# Side-chain preferences of a nanobody designed against Elongin-B

The target is the ubiquitin-like domain of rat Elongin-B.

Target sequence: MDVFLMIRRHKTTIFTDAKESSTVFELKRIVEGILKRPPEEQRLYKDDQLLDDGKTLGECGFTSQTARPQAPATVGLAF

Starting nanobody, numbered sequentially along the chain: EVQLLESGGGEVQPGGSLRLSCAASGFTVSSYAMSWYRQAPGKQREWVSTILSSGSIRYAESVKGRFTISRDNAKNTLYLQMSSLRAEDTAVYYCARSEGGNAVKLDGEGMVWGQGTLVTVKP

Predicted structure:
Amino acid sequence: MDVFLMIRRHKTTIFTDAKESSTVFELKRIVEGILKRPPEEQRLYKDDQLLDDGKTLGECGFTSQTARPQAPATVGLAF
Amino acid sequence: EVQLLESGGGEVQPGGSLRLSCAASGFTVSSYAMSWYRQAPGKQREWVSTILSSGSIRYAESVKGRFTISRDNAKNTLYLQMSSLRAEDTAVYYCARSEGGNAVKLDGEGMVWGQGTLVTVKP
């Protein structure tokens, strides 16, 4: 199942999709490809909750029903 | 060596249609997030549409229902089918490839750009 995400840091917005079964770490790899910062320098958030690298996006609450193409879910990003 | 060449722009009446093409070389279009942007005179360049390498598509609200992005992998070409054109659609339209593969920065920074094709909607 695909989830659709807007990853946001300051004025930066990244649009992507990922599998619900993919991990937070794998999402950090996508961010690395764009922003050139390695996963260990990244913190990803759902609302104010820091996301653990080993959890799937589905386990973090990103589902195909709540992270849709027309209404993607927001992932916060900090360094 | 990576190149994007837009074509298909021109003058059209309100309510008319145009299809823009973006011929790509030096890479495979289906391996990247590919986007269209546009820039009207005196305005900032704005995002129009993206097709991700997965095939997932998103449109800016201002063009949803009127524009269709697509790609032809055999021709290595990205398309924008525009219909129900309005005066506010007048702009230079740009094809862009994301450096991040399956993801795009919506501000367009870090993209590989084409030279643009002009679309003019006249009364």

All structures and outcomes are computed rather than measured, with each effect judged by comparing the predicted interfaces of two designs.

## The CDR2 and CDR3 contacts

The first trial applies S56R/R58L/A103M to the starting design. In the binder's CDR2, S56 lies against target F4 and hydrogen-bonds to target D17, while R58 rests on target F15 and P72. In CDR3, A103 contacts target I34. Predicted binding is weaker, and the starting design is retained. The variant cannot be placed reliably on the target, so there are no new contacts to interpret and no way to assign the loss to one mutation.

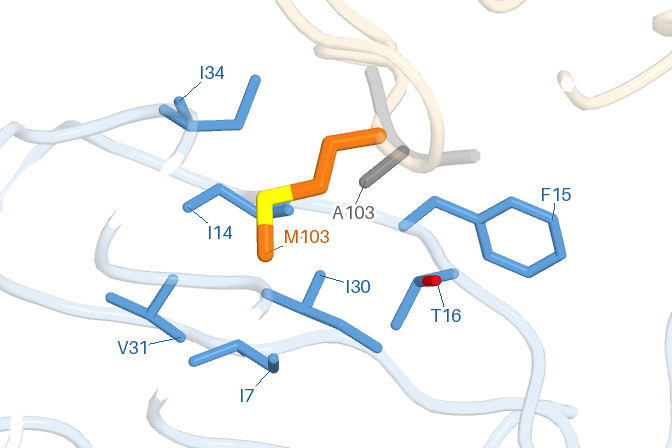
Binder mutation A103M near target T16, I30 and I34, with the old side chain in gray, the new one in orange and target residues in blue. Each close-up shows one of several predicted models, with close polar atoms joined by dashes; the text goes by what most predictions agree on, which may be fewer bonds.

The second trial, G100F, replaces a CDR3 glycine that only grazes I34 in the target's helix. The variant is predicted to bind more tightly and becomes the best design so far. F100 packs against I34, although binder A103 loses its packing there and binder V104 no longer packs against target F15. The ring probably covers a hydrophobic surface that glycine, having no side chain, leaves exposed.

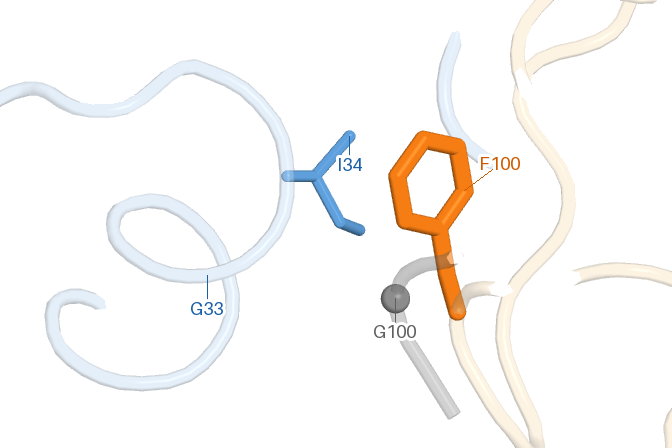
Binder mutation G100F beside target G33 and I34.

The next trial alters consecutive CDR2 residues with S56A/I57T/R58K. In the current model, S56 contacts target F4, I57 sits at the fringe of target P69 and Q70, and R58 lies on target F15 and P72 while hydrogen-bonding to the backbone of Q70. The combination is expected to help, and all three mutations are carried forward.

A56 now reaches target P69 as well as F4, and T57 hydrogen-bonds to Q70, partly through the backbone. K58 gives up the arginine's bond but adds target M6 to its packing. Elsewhere, binder L52 gains target F4 and binder K105 loses target T12. A small polar threonine plausibly suits the neighbouring glutamine better than isoleucine does, but the trial does not separate the contributions.

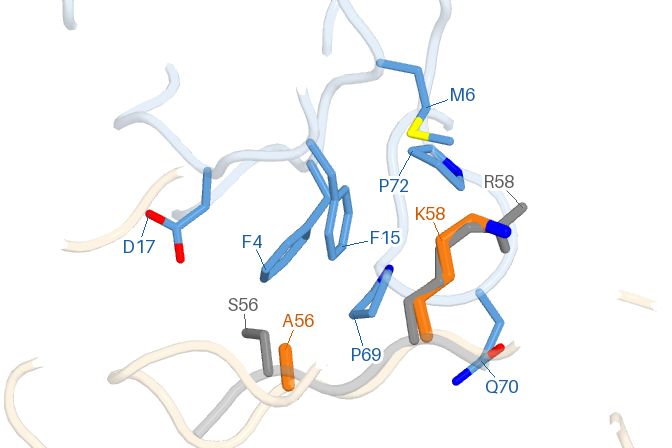
Binder mutations R58K and S56A among target F4, M6, F15, P69, Q70 and P72.

In CDR3, A103H enlarges an alanine that by now only skims target I14, F15, T16 and I34. Predicted binding is essentially unchanged, and alanine stays. The histidine hydrogen-bonds to target T16 and packs against T16, I30 and I34, while binder K58 loses its contact with target M6. The cost of partly burying a polar ring may cancel whatever the added contacts provide.

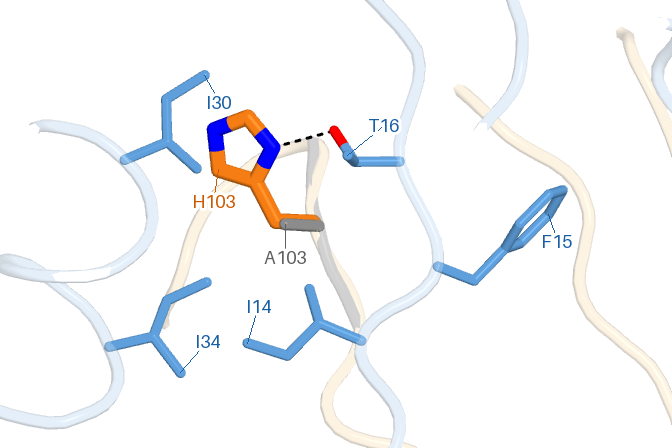
Binder mutation A103H with target I14, F15, T16, I30 and I34.

A56G removes the methyl group that lies against target F4 and P69. Predicted binding is stronger, and G56 joins the best design so far. The glycine itself hardly meets either residue, but in CDR3, V104 regains its packing on target F15 and L106 reaches target M6. A smaller residue with more backbone freedom may let both loops settle more closely against the target's sheet.

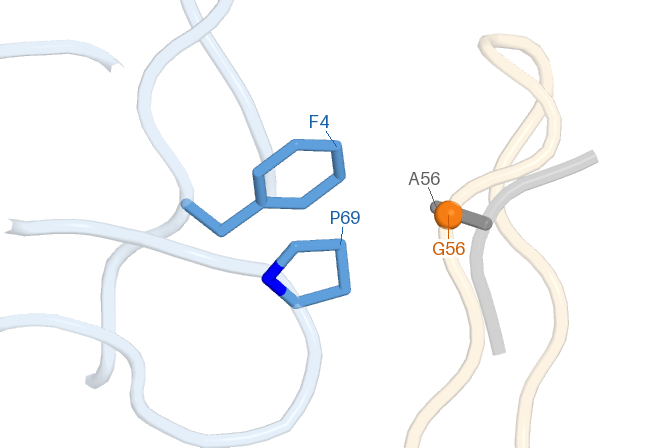
Binder mutation A56G next to target F4 and P69.

## The sheet around target F15 and D17, and its flanks

T50Y/G56D changes a binder threonine that rests on target F15, together with the glycine lying just off target F4 and P69. The variant is predicted to bind much more weakly and is set aside. Y50 still contacts F15, and D56 packs against F4 and P69, but binder L52 loses its contacts with target F15, T16 and D17. The bulky tyrosine may displace L52, and the aspartate brings a charge to a nonpolar patch. Either could account for the loss.

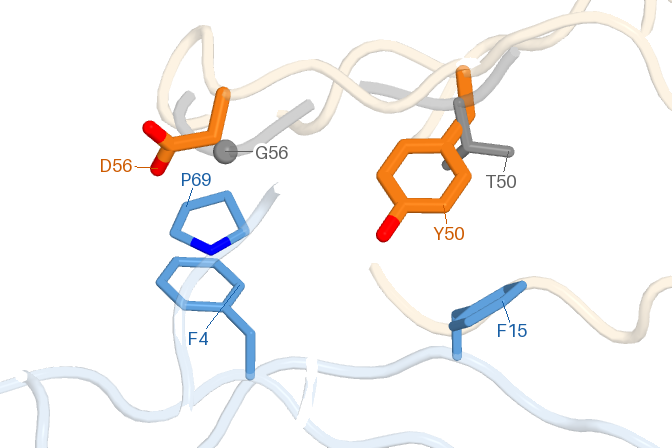
Binder mutations G56D and T50Y with target F4, F15 and P69.

N102H replaces a CDR3 asparagine that makes a backbone hydrogen bond with target T16 and also hydrogen-bonds to target D17. This mutation is predicted to be very harmful, so N102 remains. Histidine makes neither bond and only brushes the strand from F15 to D17. Binder A103 gains contact with T16, while binder L106 loses target M6. The compact amide of asparagine appears to offer a bonding geometry that the larger ring cannot reproduce.

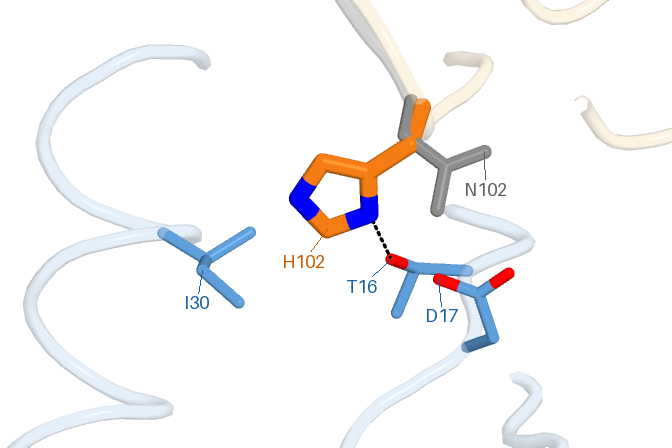
Binder mutation N102H near target T16, D17 and I30.

Y59T/F100Y involves both loops: Y59 in CDR2 leans on target Q70, and F100 in CDR3 on target I34. The pair is predicted to be helpful, and both mutations enter the best design so far. T59 makes a backbone hydrogen bond with Q70, while Y100 keeps the ring contact with I34. The smaller threonine may let the backbone approach Q70, or the tyrosine hydroxyl may suit a partly exposed site, but neither mutation is tested alone.

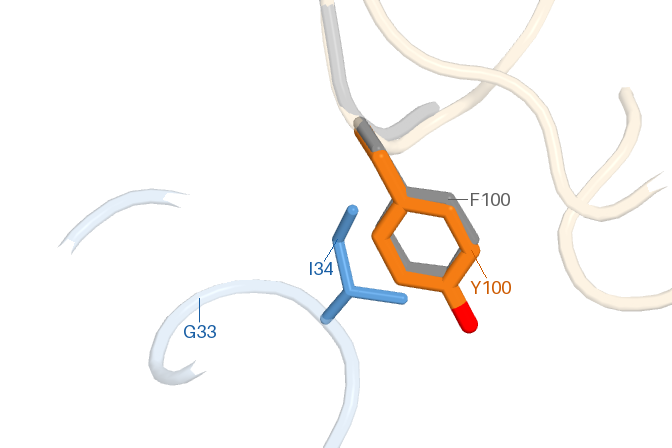
Binder mutation F100Y beside target G33 and I34.

L52F exchanges a CDR2 leucine that spans target F4, F15, T16 and D17 for an aromatic residue. Predicted binding is far weaker, and leucine is kept. F52 holds on to F4 and F15 only, and the disturbance spreads: binder T50 loses target F15, binder K58 loses target M6, and binder N102 loses its backbone bond with target T16. The site seems to require the shape of leucine as well as its hydrophobicity, with a rigid ring propping the surfaces apart.

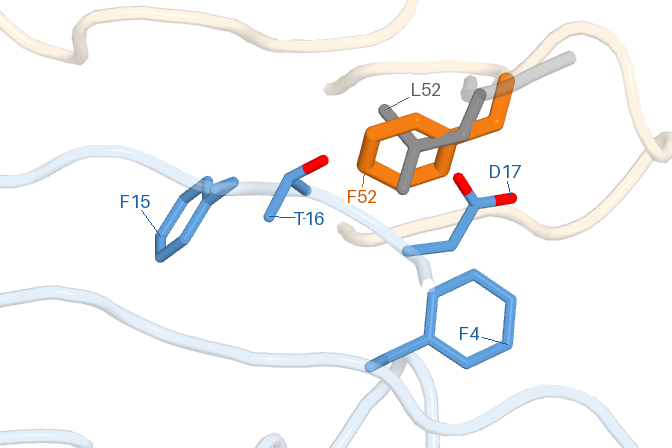
Binder mutation L52F against target F4, F15, T16 and D17.

In T59Q/N102Y, both original residues make hydrogen bonds, T59 with target Q70 and N102 with target T16 and D17. The change is expected to hurt considerably and is not adopted. These bonds all disappear, leaving Q59 and Y102 in only marginal contact. Binder V104 also loses its packing on target F15, though binder A103 gains T16. The resemblance to N102H suggests that a ring again fits poorly at position 102, but T59Q may share the responsibility.

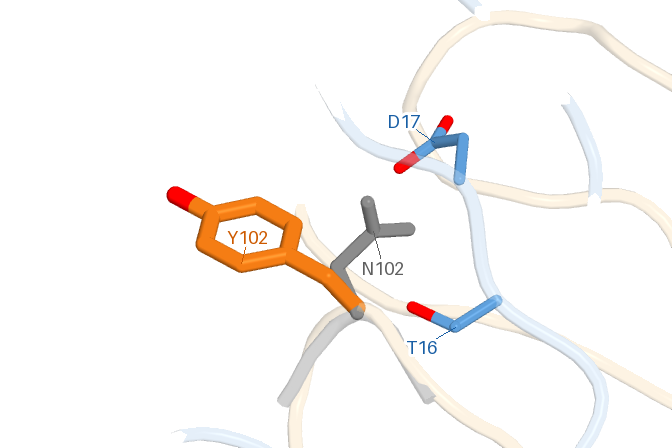
Binder mutation N102Y near target T16 and D17.

## The helix at target I34 and the adjoining strand

Y100I puts a branched aliphatic side chain in place of the tyrosine that covers target I34. The variant is predicted to bind more weakly, so Y100 stays. I100 contacts both G33 and I34 of the target, and binder A103 also packs against I34, so a simple loss of contacts does not explain the result. A flat ring may fit this part of the helix better.

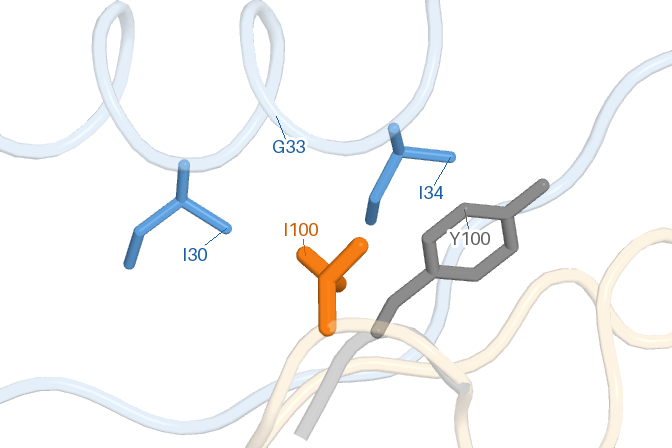
Binder mutation Y100I with target I30, G33 and I34.

Y100W offers target I34 a larger aromatic group in place of the same tyrosine. It is predicted to be harmful, and the best design so far is unchanged. Tryptophan still packs against I34, and the contacts give no clear cause. Taken with the glycine and isoleucine variants, the result suggests a preference for a single six-membered ring.

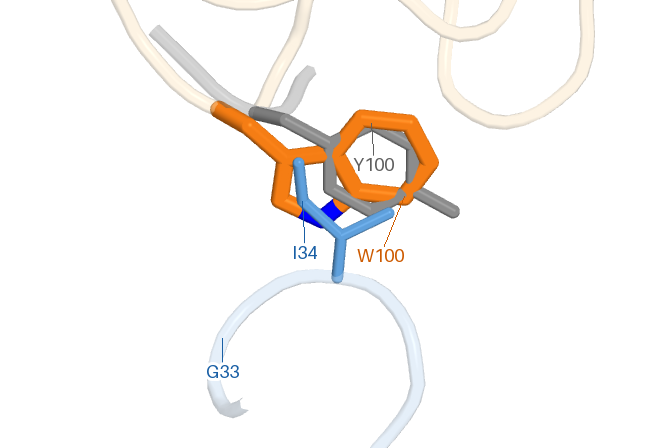
Binder mutation Y100W beside target G33 and I34.

Y100L/K105S changes two binder residues facing the helix, where Y100 contacts target I34 and K105 lies along target I34 and L35. Predicted binding is much weaker, and neither mutation is kept. L100 maintains contact with I34, but S105 loses the helix and only grazes target T13 and I14. The long hydrocarbon stem of lysine probably supplies packing that serine cannot, although removing the ring at position 100 may also contribute.

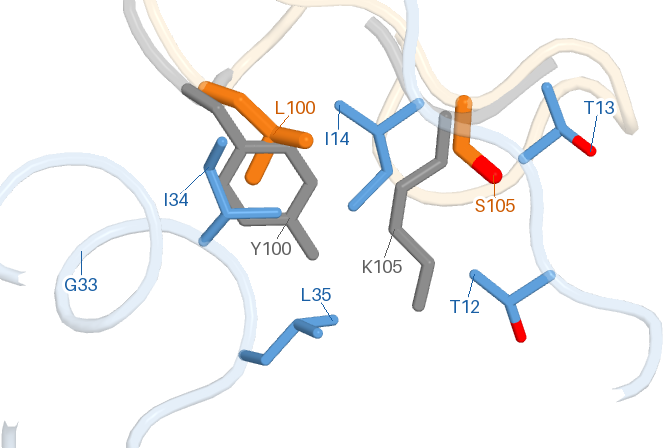
Binder mutations K105S and Y100L among target T13, I14, I34 and L35.

L52E/Y100H/L106F reaches across the interface. L52 sits on target F4 and F15 to D17, Y100 sits on target I34, and L106 packs against target M6 and T13 while pairing its backbone with that of T13. Together the mutations are expected to hurt severely, and they are discarded. No dependable arrangement of the complex emerges, so any explanation is tentative. A glutamate placed between the target's phenylalanines and its acidic D17 is a plausible liability, but the other mutations could matter as much.

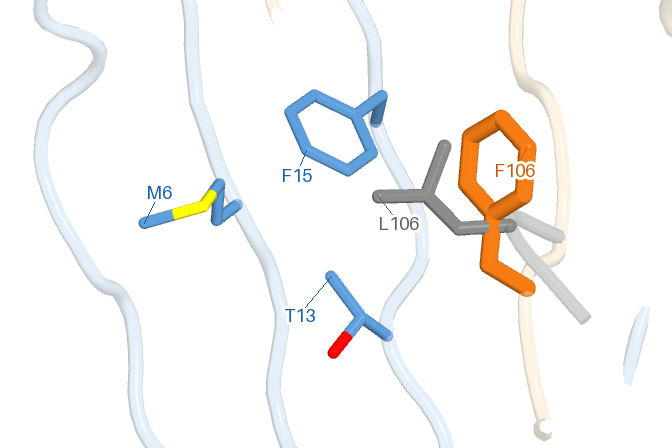
Binder mutation L106F with target M6, T13 and F15.

S54H/N102H/K105Y replaces S54 and N102, which both hydrogen-bond to target D17, the latter also to T16, along with K105 on target I34 and L35. The variant is predicted to bind far more weakly and is not carried forward.

H54 hydrogen-bonds to D17 and packs against target D2, F4 and D17, while Y105 adds target T12 to the helix contacts. Binder T57 gains a backbone bond with target P69, and binder L106 trades target M6 for F15. H102, however, again loses the bonds made by asparagine. Since N102H alone is predicted to be very harmful, it may be sufficient to explain this outcome, which leaves the other mutations unresolved.

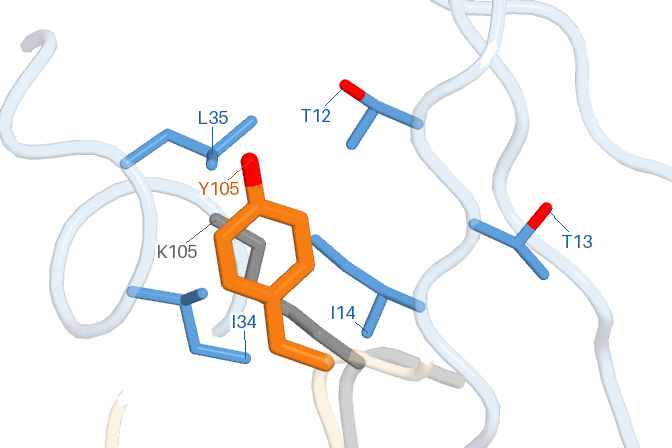
Binder mutation K105Y among target T12, T13, I14, I34 and L35.

A103V adds nonpolar bulk to the alanine that lies loosely over target I14, F15, T16 and I34. Predicted binding is weaker, and alanine is retained. Valine packs against target T16, I30 and I34, but binder L106 loses target M6. Histidine reaches the same residues without a predicted penalty, so size alone is an unlikely cause. Branching close to the backbone may instead strain the loop.

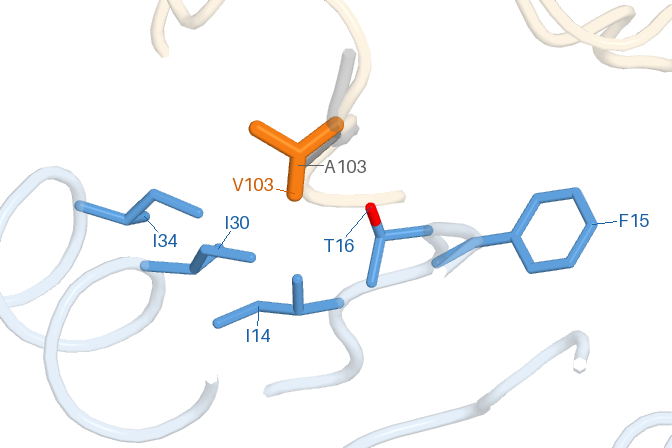
Binder mutation A103V with target I14, F15, T16, I30 and I34.

## The interface as a whole

The best design overall carries S56G/I57T/R58K/Y59T/G100Y. It is predicted to bind much more tightly than the starting nanobody, and its interface is modelled with confidence.

Final sequence: EVQLLESGGGEVQPGGSLRLSCAASGFTVSSYAMSWYRQAPGKQREWVSTILSSGGTKTAESVKGRFTISRDNAKNTLYLQMSSLRAEDTAVYYCARSEYGNAVKLDGEGMVWGQGTLVTVKP

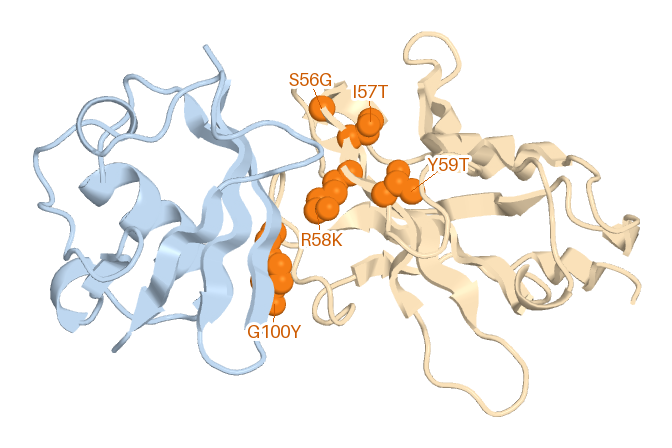
The final complex, with the target in pale blue, the binder in pale orange and the side chains that differ from the start as orange spheres.

On the target's sheet, the predictions favor a closely fitted leucine at binder position 52, with T50, K58 and V104 joining it around target F15. Binder V104 and L106 pair their backbones with target F15 and T13, while S54 and N102 supply hydrogen bonds to target D17. Among these positions, single mutations support L52 and N102 most directly.

At the helix, the predictions favor phenylalanine or tyrosine at binder position 100 to cover target I34, with alanine sufficient at 103. Near target P69 and Q70, they favor glycine at binder position 56. Small polar threonines at 57 and 59 and long lysine side chains at 58 and 105 also belong to the preferred design, though their support comes only from combined mutations.

The changes to avoid are rings at binder positions 52 and 102, isoleucine or tryptophan at 100, and valine at 103. Bulk at 50, charge at 52 or 56, and a short side chain at 105 are suspect on less direct evidence. Added contacts alone do not ensure stronger predicted binding, particularly when the existing fit along the target strand from T13 to D17 is disturbed.